# A nanobody against YchN

The starting design is a 126-residue nanobody (VHH) for which the prediction finds no well-defined placement on its target, the protein YchN.

Target sequence: MQKIVIVANGAAYGSESLFNSLRLAIALREQESELDLRLFLMSDAVTAGLRGQKPAEGYNIQQMLEILTAQNVPVKLCKTCTDGRGISALPLIDGVEIGTLVELAQWTLSADKLLTF

Starting nanobody: QVQLQESGGGLVQAGGSLTLSCAVSGLIFKYYNFGWFRQAPGKEREFVAAINKDGDTTYYTDSVKGRFTISRDNAKNTVFLQMNSLKPEDTAVYYCAAGLYWSSDIERLRRGFDYWGQGTQVTVSS

This is the structural model for those sequences.
């Protein structure tokens, strides 16, 4: 089973970096049902894990993450990054969890491919 | 694999009606917006109609308003285009499309479709 890790750093909304990482993740999952796909959000991307997003137009990052978690894709937010932004105690999208740098290192060492956005 | 498979095309006389269907598989239907596009020989593919994921907002190109109706059936994973009062100008290959991006700006909306069917021919004779 191929193991792919996607690390995303770009903020939700205002740029397309995170959107493109999620769009690729969804497409990968739709093309390959036996893929071990994992998503780790760092830096400004950690704010994408918050519940209650209501964009007026365009894409909805929360819904894209919900598509992924509904398909059992692990989605983790960097603890240091959420702590630094003061959001660690806020409600998260169902299936999104706080993760650690140690976990990301373990994922990186075991991955067949790692993509960063 | 994601598949969008159109059906219901054919030959019809001007003033007639056709219903196109698009059977969708390999994606979670309720999260997607859908559209219909058409391409006549020698022309660029043009937008016809779109419906958002909730089914509560639709858009139509001006030349089909009042004649065509897009709809979706989440239970059957199927998108429809009801075409009434058909004109020879409606002759084209019709394509179904799916995407996650939605906009009230038609130019932005057109770029939001990632998956496409193979098309079905509609021919309207005078």
């Amino acid at each position: 089973m191929q193991k792919i890790v996607i690390v995303a750093n770009g903020a939700a909304y205002g740029s397309e970096s995170l959107f493109n990482s999620l769009r690729l993740a969804i497409a990968l999952r739709e093309q390959e049902s036996e893929l071990d796909l994992r998503l780790f959000l760092m830096s400004d991307a950690v704010t994408a894990g918050l519940r209650g997003q209501k964009p007026a137009e365009g894409y909805n990052i929360q819904q894209m993450l919900e598509i992924l978690t509904a398909q059992n894709v692990p989605v983790k937010l960097c603890k240091t990054c959420t702590d630094g932004r003061g959001i660690s105690a806020l409600p998260l999208i169902d299936g999104v969890e706080i993760g650690t740098l140690v976990e990301l290192a373990q994922w990186t060492l075991s991955a067949d491919k790692l993509l960063t956005f | 694999q994601v598949q969008l498979q159109e059906s219901g095309g054919g030959l019809v006389q001007a003033g007639g009606s056709l219903t196109l269907s698009c059977a969708v598989s390999g994606l979670i239907f309720k999260y997607y917006n859908f559209g219909w596009f058409r391409q006549a020989p020698g022309k660029e593919r043009e937008f016809v109609a779109a419906i958002n994921k909730d089914g509560d907002t639709t858009y139509y190109t001006d030349s089909v308003k009042g004649r065509f109706t897009i709809s979706r059936d989440n239970a059957k994973n199927t998108v429809f285009l009801q075409m009434n009062s058909l004109k020879p100008e409606d002759t084209a290959v019709y394509y179904c499309a799916a995407g996650l991006y939605w906009s009230s700006d038609i130019e932005r909306l057109r770029r939001g479709f990632d998956y496409w069917g193979q098309g079905t021919q509609v021919t309207v004779s005078s």

All structures and effects described here are computed, and none has been checked by experiment. Residues are numbered sequentially along each chain, not by an antibody scheme. Every swap is in the binder, and each variant is compared with the baseline, the best design up to that point.

## CDR3 and CDR1

W102→N, in CDR3, ranks better and becomes the baseline. The nanobody now has a defined pose, with the backbone of N102 hydrogen-bonded to that of target G58. A small polar residue may let the two loops approach more easily than tryptophan does.

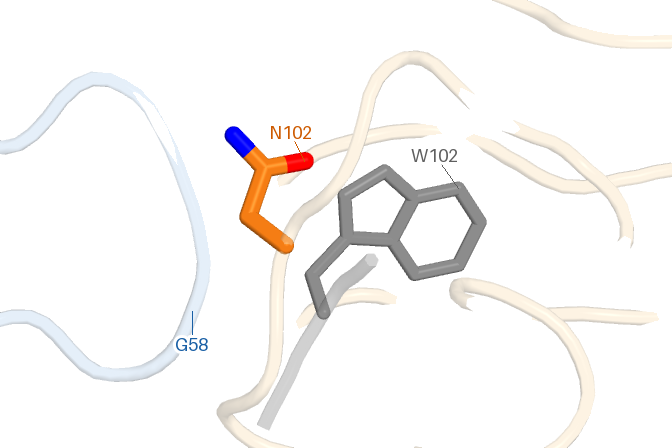
W102→N beside target G58, with the old side chain in gray, the new one in orange and the target in blue. Only one of the repeated predictions is pictured each time, with dashes for its possible hydrogen bonds; the text goes by what most predictions agree on, which may be fewer bonds.

For L100→E + S104→N, both in CDR3, the predicted effect is negative. The pose becomes uncertain. In the baseline, L100 rests against target Y59 and I67, and S104 hydrogen-bonds to target E57. Placing a charge on that hydrophobic patch is a plausible cause, though the swaps are not tested separately.

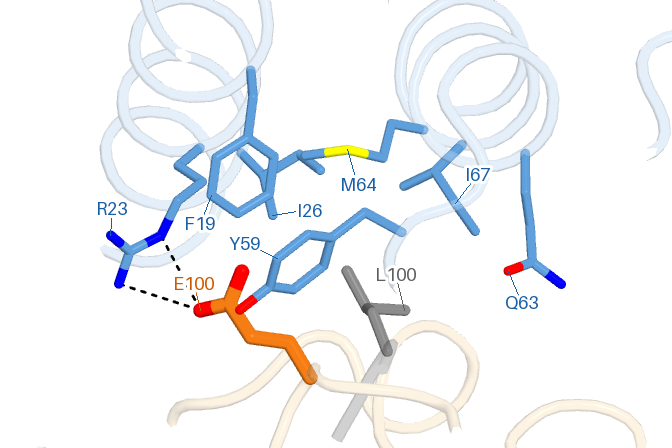
L100→E among target residues including I26, Y59, M64 and I67.

Y31→D + S103→P, in CDR1 and CDR3, ranks far worse. Again no reliable placement emerges. Y31 had lain against target E66 and I67, with a backbone hydrogen bond to Q63, while S103 had bonded to target E57. Aspartate could be repelled by E66, and proline lacks serine's hydroxyl, so either might be responsible.

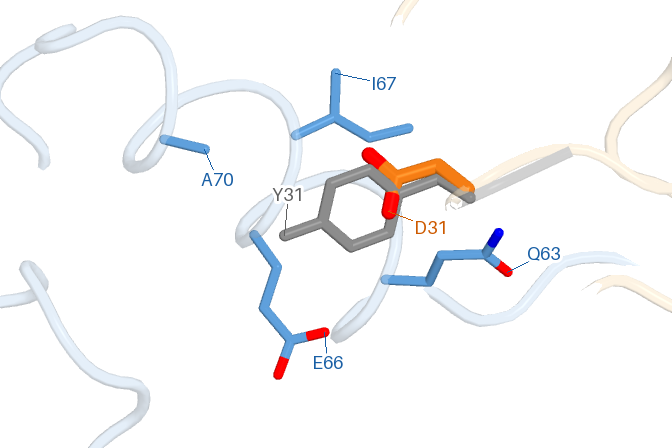
Y31→D, laid onto the earlier pose, near target Q63, E66, I67 and A70.

## CDR2 and the end of CDR3

K53→W + Y115→K brings a large predicted gain, and both swaps enter the baseline. At the end of CDR3, K115 forms a salt bridge with target E30, on a helix, where tyrosine had packed and hydrogen-bonded. In CDR2, W53 only grazes target Q63, which lysine had leaned on. Elsewhere, binder I28 gains contact with target I67, and binder Y101 now packs against and hydrogen-bonds to target E57. The charge pairing is an appealing explanation, but its share is not isolated.

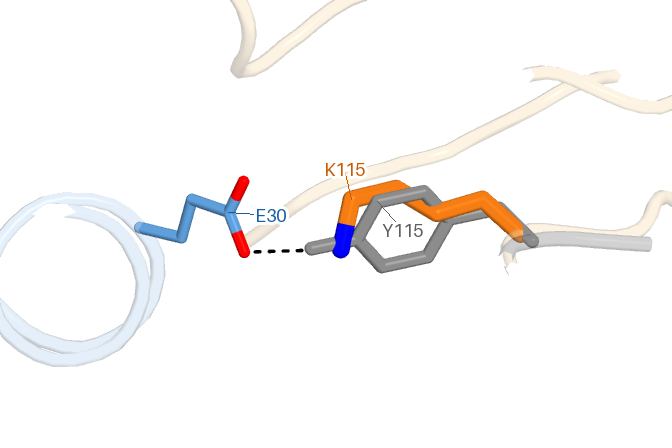
Y115→K next to target E30.

## Around the target's 57–60 loop

With Y101→T, in CDR3, predicted affinity decreases sharply. Tyrosine lies along target E57, G58 and Y59 and hydrogen-bonds to E57, whereas threonine reaches only G58. Binder R108 also loses its salt bridge to E57, and L100 its contact with Y59, suggesting that the tyrosine helps seat its neighbors.

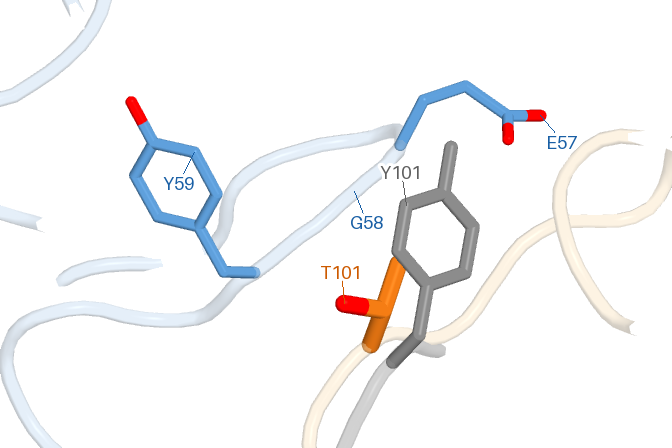
Y101→T beside target E57, G58 and Y59.

Y101→H + S103→Y is strongly disfavored by the calculation. Histidine still covers target G58 and Y59, but both swapped positions lose their hydrogen bonds to target E57. Binder D105 also comes close to E57, a pairing of like charges that may add to the cost.

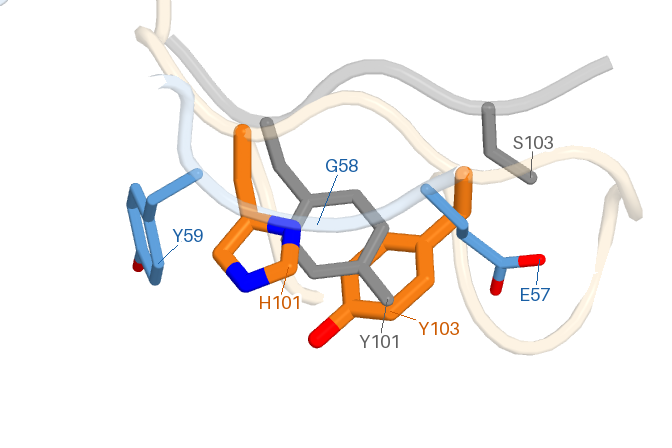
Y101→H + S103→Y with target E57, G58 and Y59.

Y31→N + Y101→N produces a large predicted loss. No dependable pose remains. Small amides replace one ring lying on the target's helix at Q63, E66 and I67 and another lying on its loop, probably removing too much contact surface.

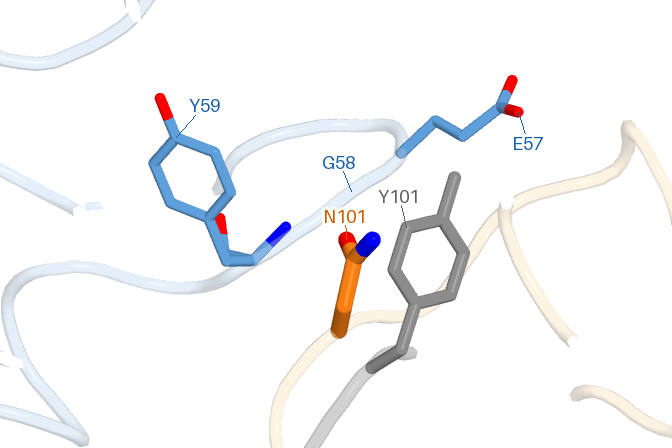
Y101→N near target E57, G58 and Y59.

The predicted effect of Y101→L + N102→L is strongly negative. L101 keeps contact with target G58 and Y59, and L102 keeps the backbone bond to G58. Leucine side chains cannot hydrogen-bond, however, and the bonds from 101 to target E57 and from 102 to target Q63 disappear. Hydrophobic packing alone seems insufficient here.

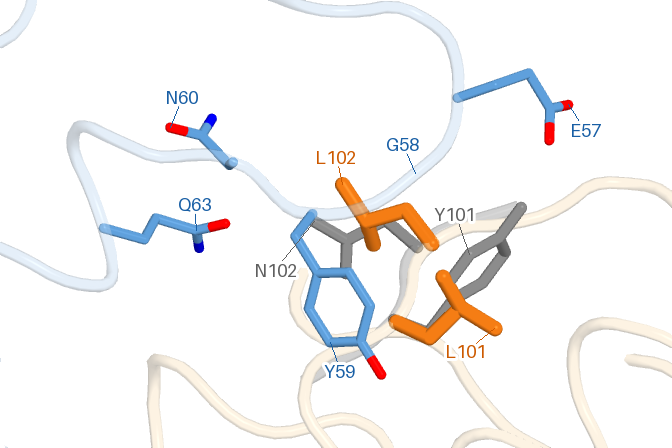
Y101→L + N102→L with the target's E57–N60 loop and Q63.

W53→L + Y101→S ranks worse. Leucine sits more closely against target Q63 than tryptophan did, while serine touches only target Y59 and loses E57 and G58. The contacts do not explain why this loss is milder than with the preceding replacements of Y101.

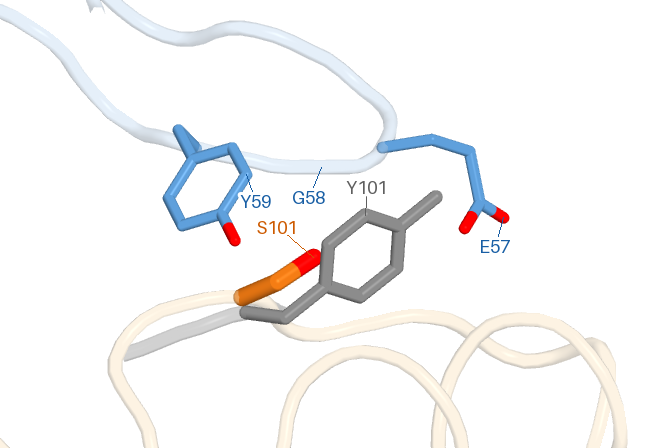
Y101→S beside target E57, G58 and Y59.

L100→F leaves the ranking essentially unchanged, and the baseline keeps leucine. The ring retains contact with target Y59 and I67 and extends to I26 and M64. Meanwhile binder Y101 stops packing against target E57, and binder Q1 loses its backbone bond to target E30. The patch appears to accept a larger hydrophobic residue, with gains and losses roughly cancelling.

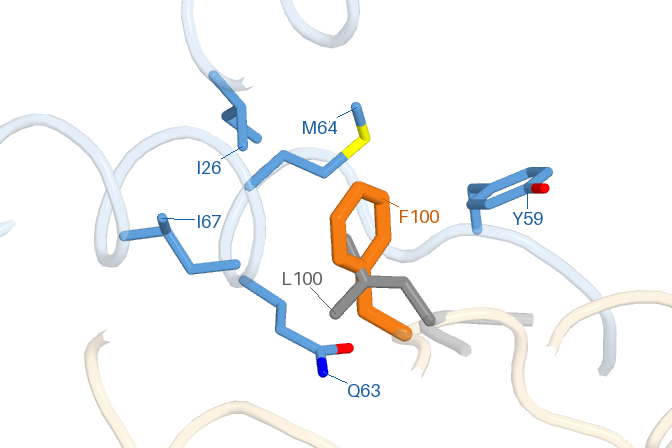
L100→F among target I26, Y59, Q63, M64 and I67.

Y101→E ranks far worse. Glutamate touches only target G58, giving up Y59 and the hydrogen bond to E57. An acid is probably a poor partner for E57, although neutral threonine also fares badly, so losing the tyrosine may be explanation enough.

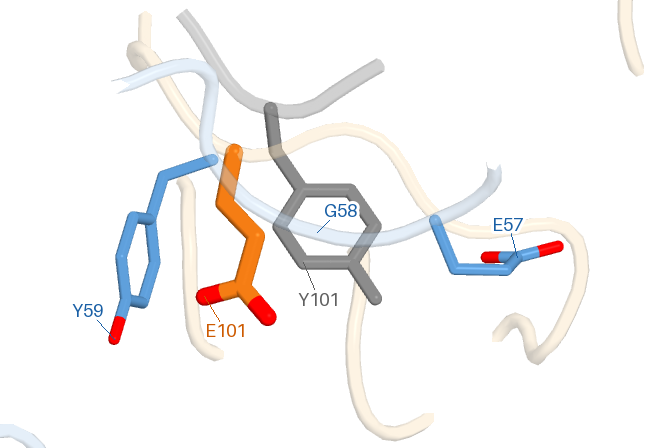
Y101→E near target E57, G58 and Y59.

## CDR1 and the target's helices

With I28→Y + S103→Y, predicted affinity decreases. In CDR1, Y28 keeps isoleucine's contact with target Q71 but trades I67 for A70. In CDR3, Y103 merely brushes target E57, to which serine had hydrogen-bonded, and the bond between binder Q1 and target E30 is lost. Either swap could account for the result.

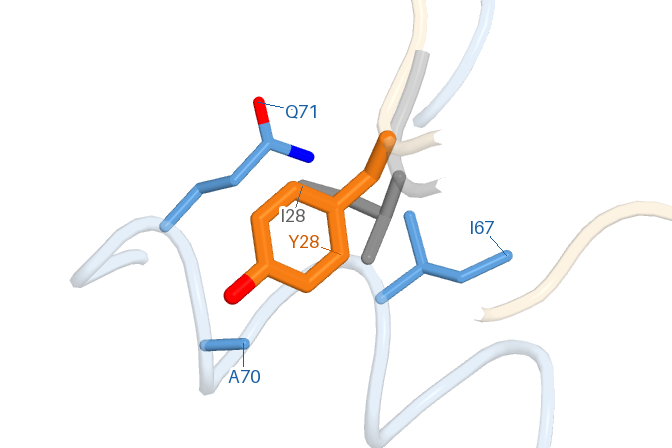
I28→Y with target I67, A70 and Q71.

G26→A is disfavored by the calculation. Glycine only skims target E30, and alanine makes no lasting contact. Binder L27 takes over from I28 against target Q71, and Q1 loses its bond to E30. The effect looks indirect, perhaps because glycine permits a CDR1 backbone shape that alanine resists.

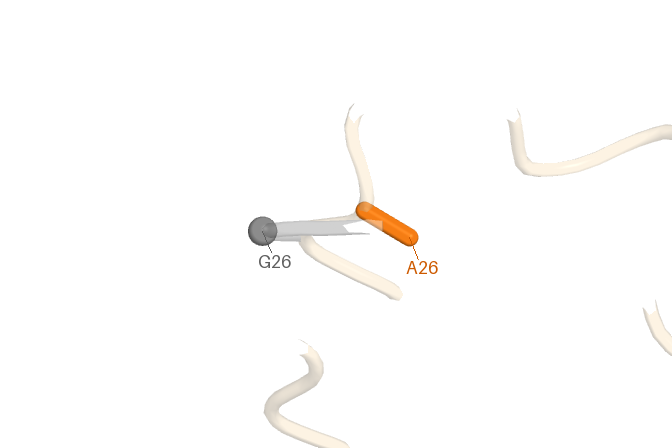
G26→A, with the old binder laid onto the new pose and no target residue close enough to draw.

For I28→Y + Y31→R, the predicted effect is positive, and the pair joins the baseline. Y28 now spans target I67, A70 and Q71. R31 preserves tyrosine's packing on target Q63 and I67, adds a backbone bond to Q63, and forms a salt bridge with E66. Binder W53 and N102 gain hydrogen bonds to target Q63 and G58, respectively. Arginine's long, positive side chain seems well matched to this partly acidic helix, though neither swap is tried alone.

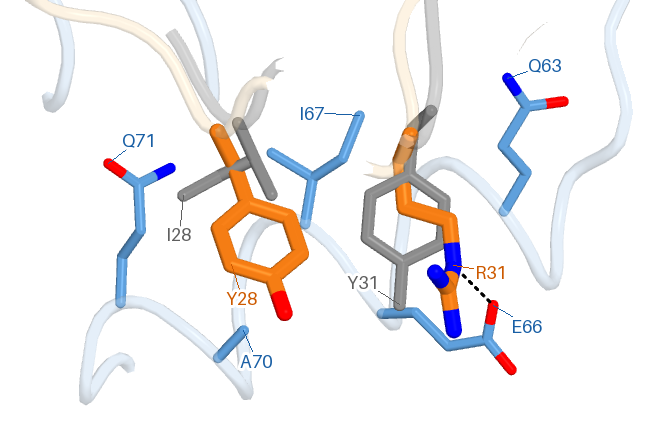
I28→Y + Y31→R along target Q63, E66, I67, A70 and Q71.

Y28→E gives a predicted loss. Glutamate touches the same target residues, I67, A70 and Q71, so the contacts offer no clear explanation. Partly burying a charge against isoleucine and alanine may be costly.

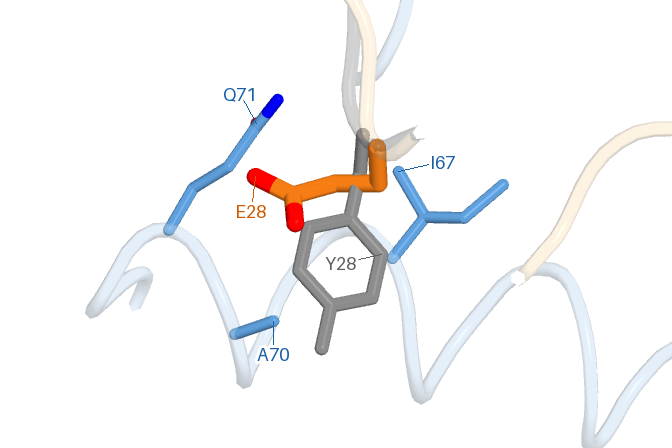
Y28→E beside target I67, A70 and Q71.

## Where CDR1 and CDR3 act together

Y32→N + Y101→T is heavily disfavored. Y32 hydrogen-bonds to target E30 and lies against I67, while asparagine retains only a faint contact with I67. T101 again reaches just target G58, and binder N102 loses hydrogen bonds to G58 and Q63. Because Y101→T alone already causes a large loss, the cost of changing Y32 is unknown.

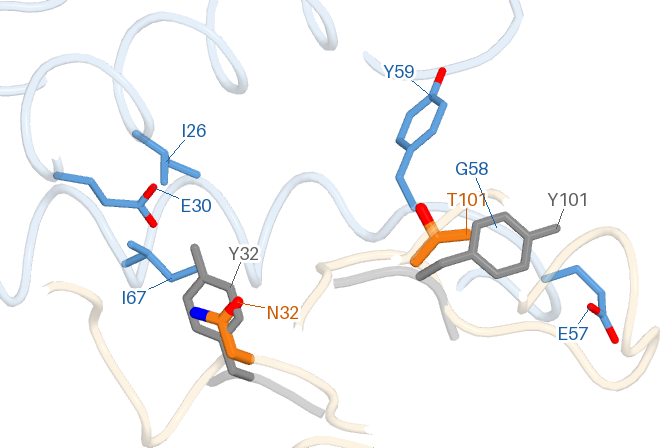
Y32→N + Y101→T with target I26, E30, E57, G58, Y59 and I67.

With R31→S + Y101→F, predicted affinity decreases steeply. Serine keeps the backbone bond to target Q63 and contact with I67, but loses the salt bridge to E66. Phenylalanine still covers target G58 and Y59 but, lacking a hydroxyl, cannot bond to E57. The result fits a role for both polar interactions without separating them.

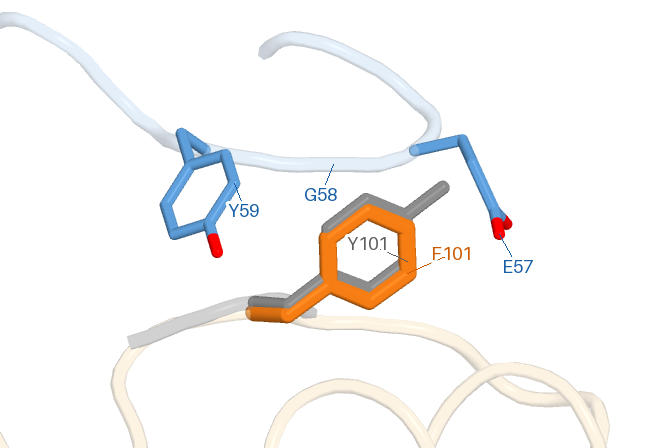
Y101→F beside target E57, G58 and Y59.

## The whole interface

The best design carries I28→Y + Y31→R + K53→W + N102 in place of tryptophan + Y115→K. It ranks far better than the start, and its interface is predicted with confidence.

Final nanobody: QVQLQESGGGLVQAGGSLTLSCAVSGLYFKRYNFGWFRQAPGKEREFVAAINWDGDTTYYTDSVKGRFTISRDNAKNTVFLQMNSLKPEDTAVYYCAAGLYNSSDIERLRRGFDKWGQGTQVTVSS

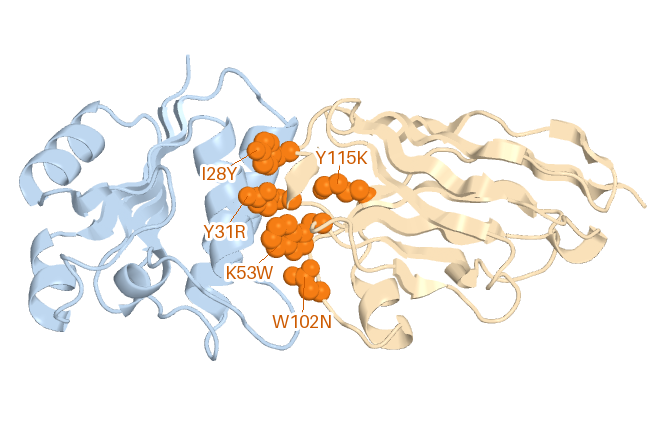
The final complex, with the target in pale blue, the binder in pale orange and the side chains that differ from the start as orange spheres.

At the target's loop, the predictions favor tyrosine at binder position 101, where it both covers G58 and Y59 and hydrogen-bonds to E57. Every variant replacing it ranks lower, although only threonine and glutamate are tried alone. Small polar neighbors complete this contact: N102 bonds to target G58 and Q63, and S103 to E57.

Around target I67, the predictions favor hydrophobic or aromatic side chains: leucine or phenylalanine at binder position 100, and tyrosine at 28. Binder Y32 also packs there while bonding to target E30, and W53 meets target Q63, though neither contribution is isolated.

The favored design meets the target's glutamates with positive charge: R31 pairs with E66, R108 with E57, and K115 with E30. Of these, R108 is inherited from the start and the others arrive in paired swaps, so the evidence is suggestive.

The calculations argue against acidic residues at binder positions 28 and 101 and, less directly, at 31 and 100. They also favor leaving G26 in place and, on the evidence of paired swaps, avoiding tyrosine or proline at 103.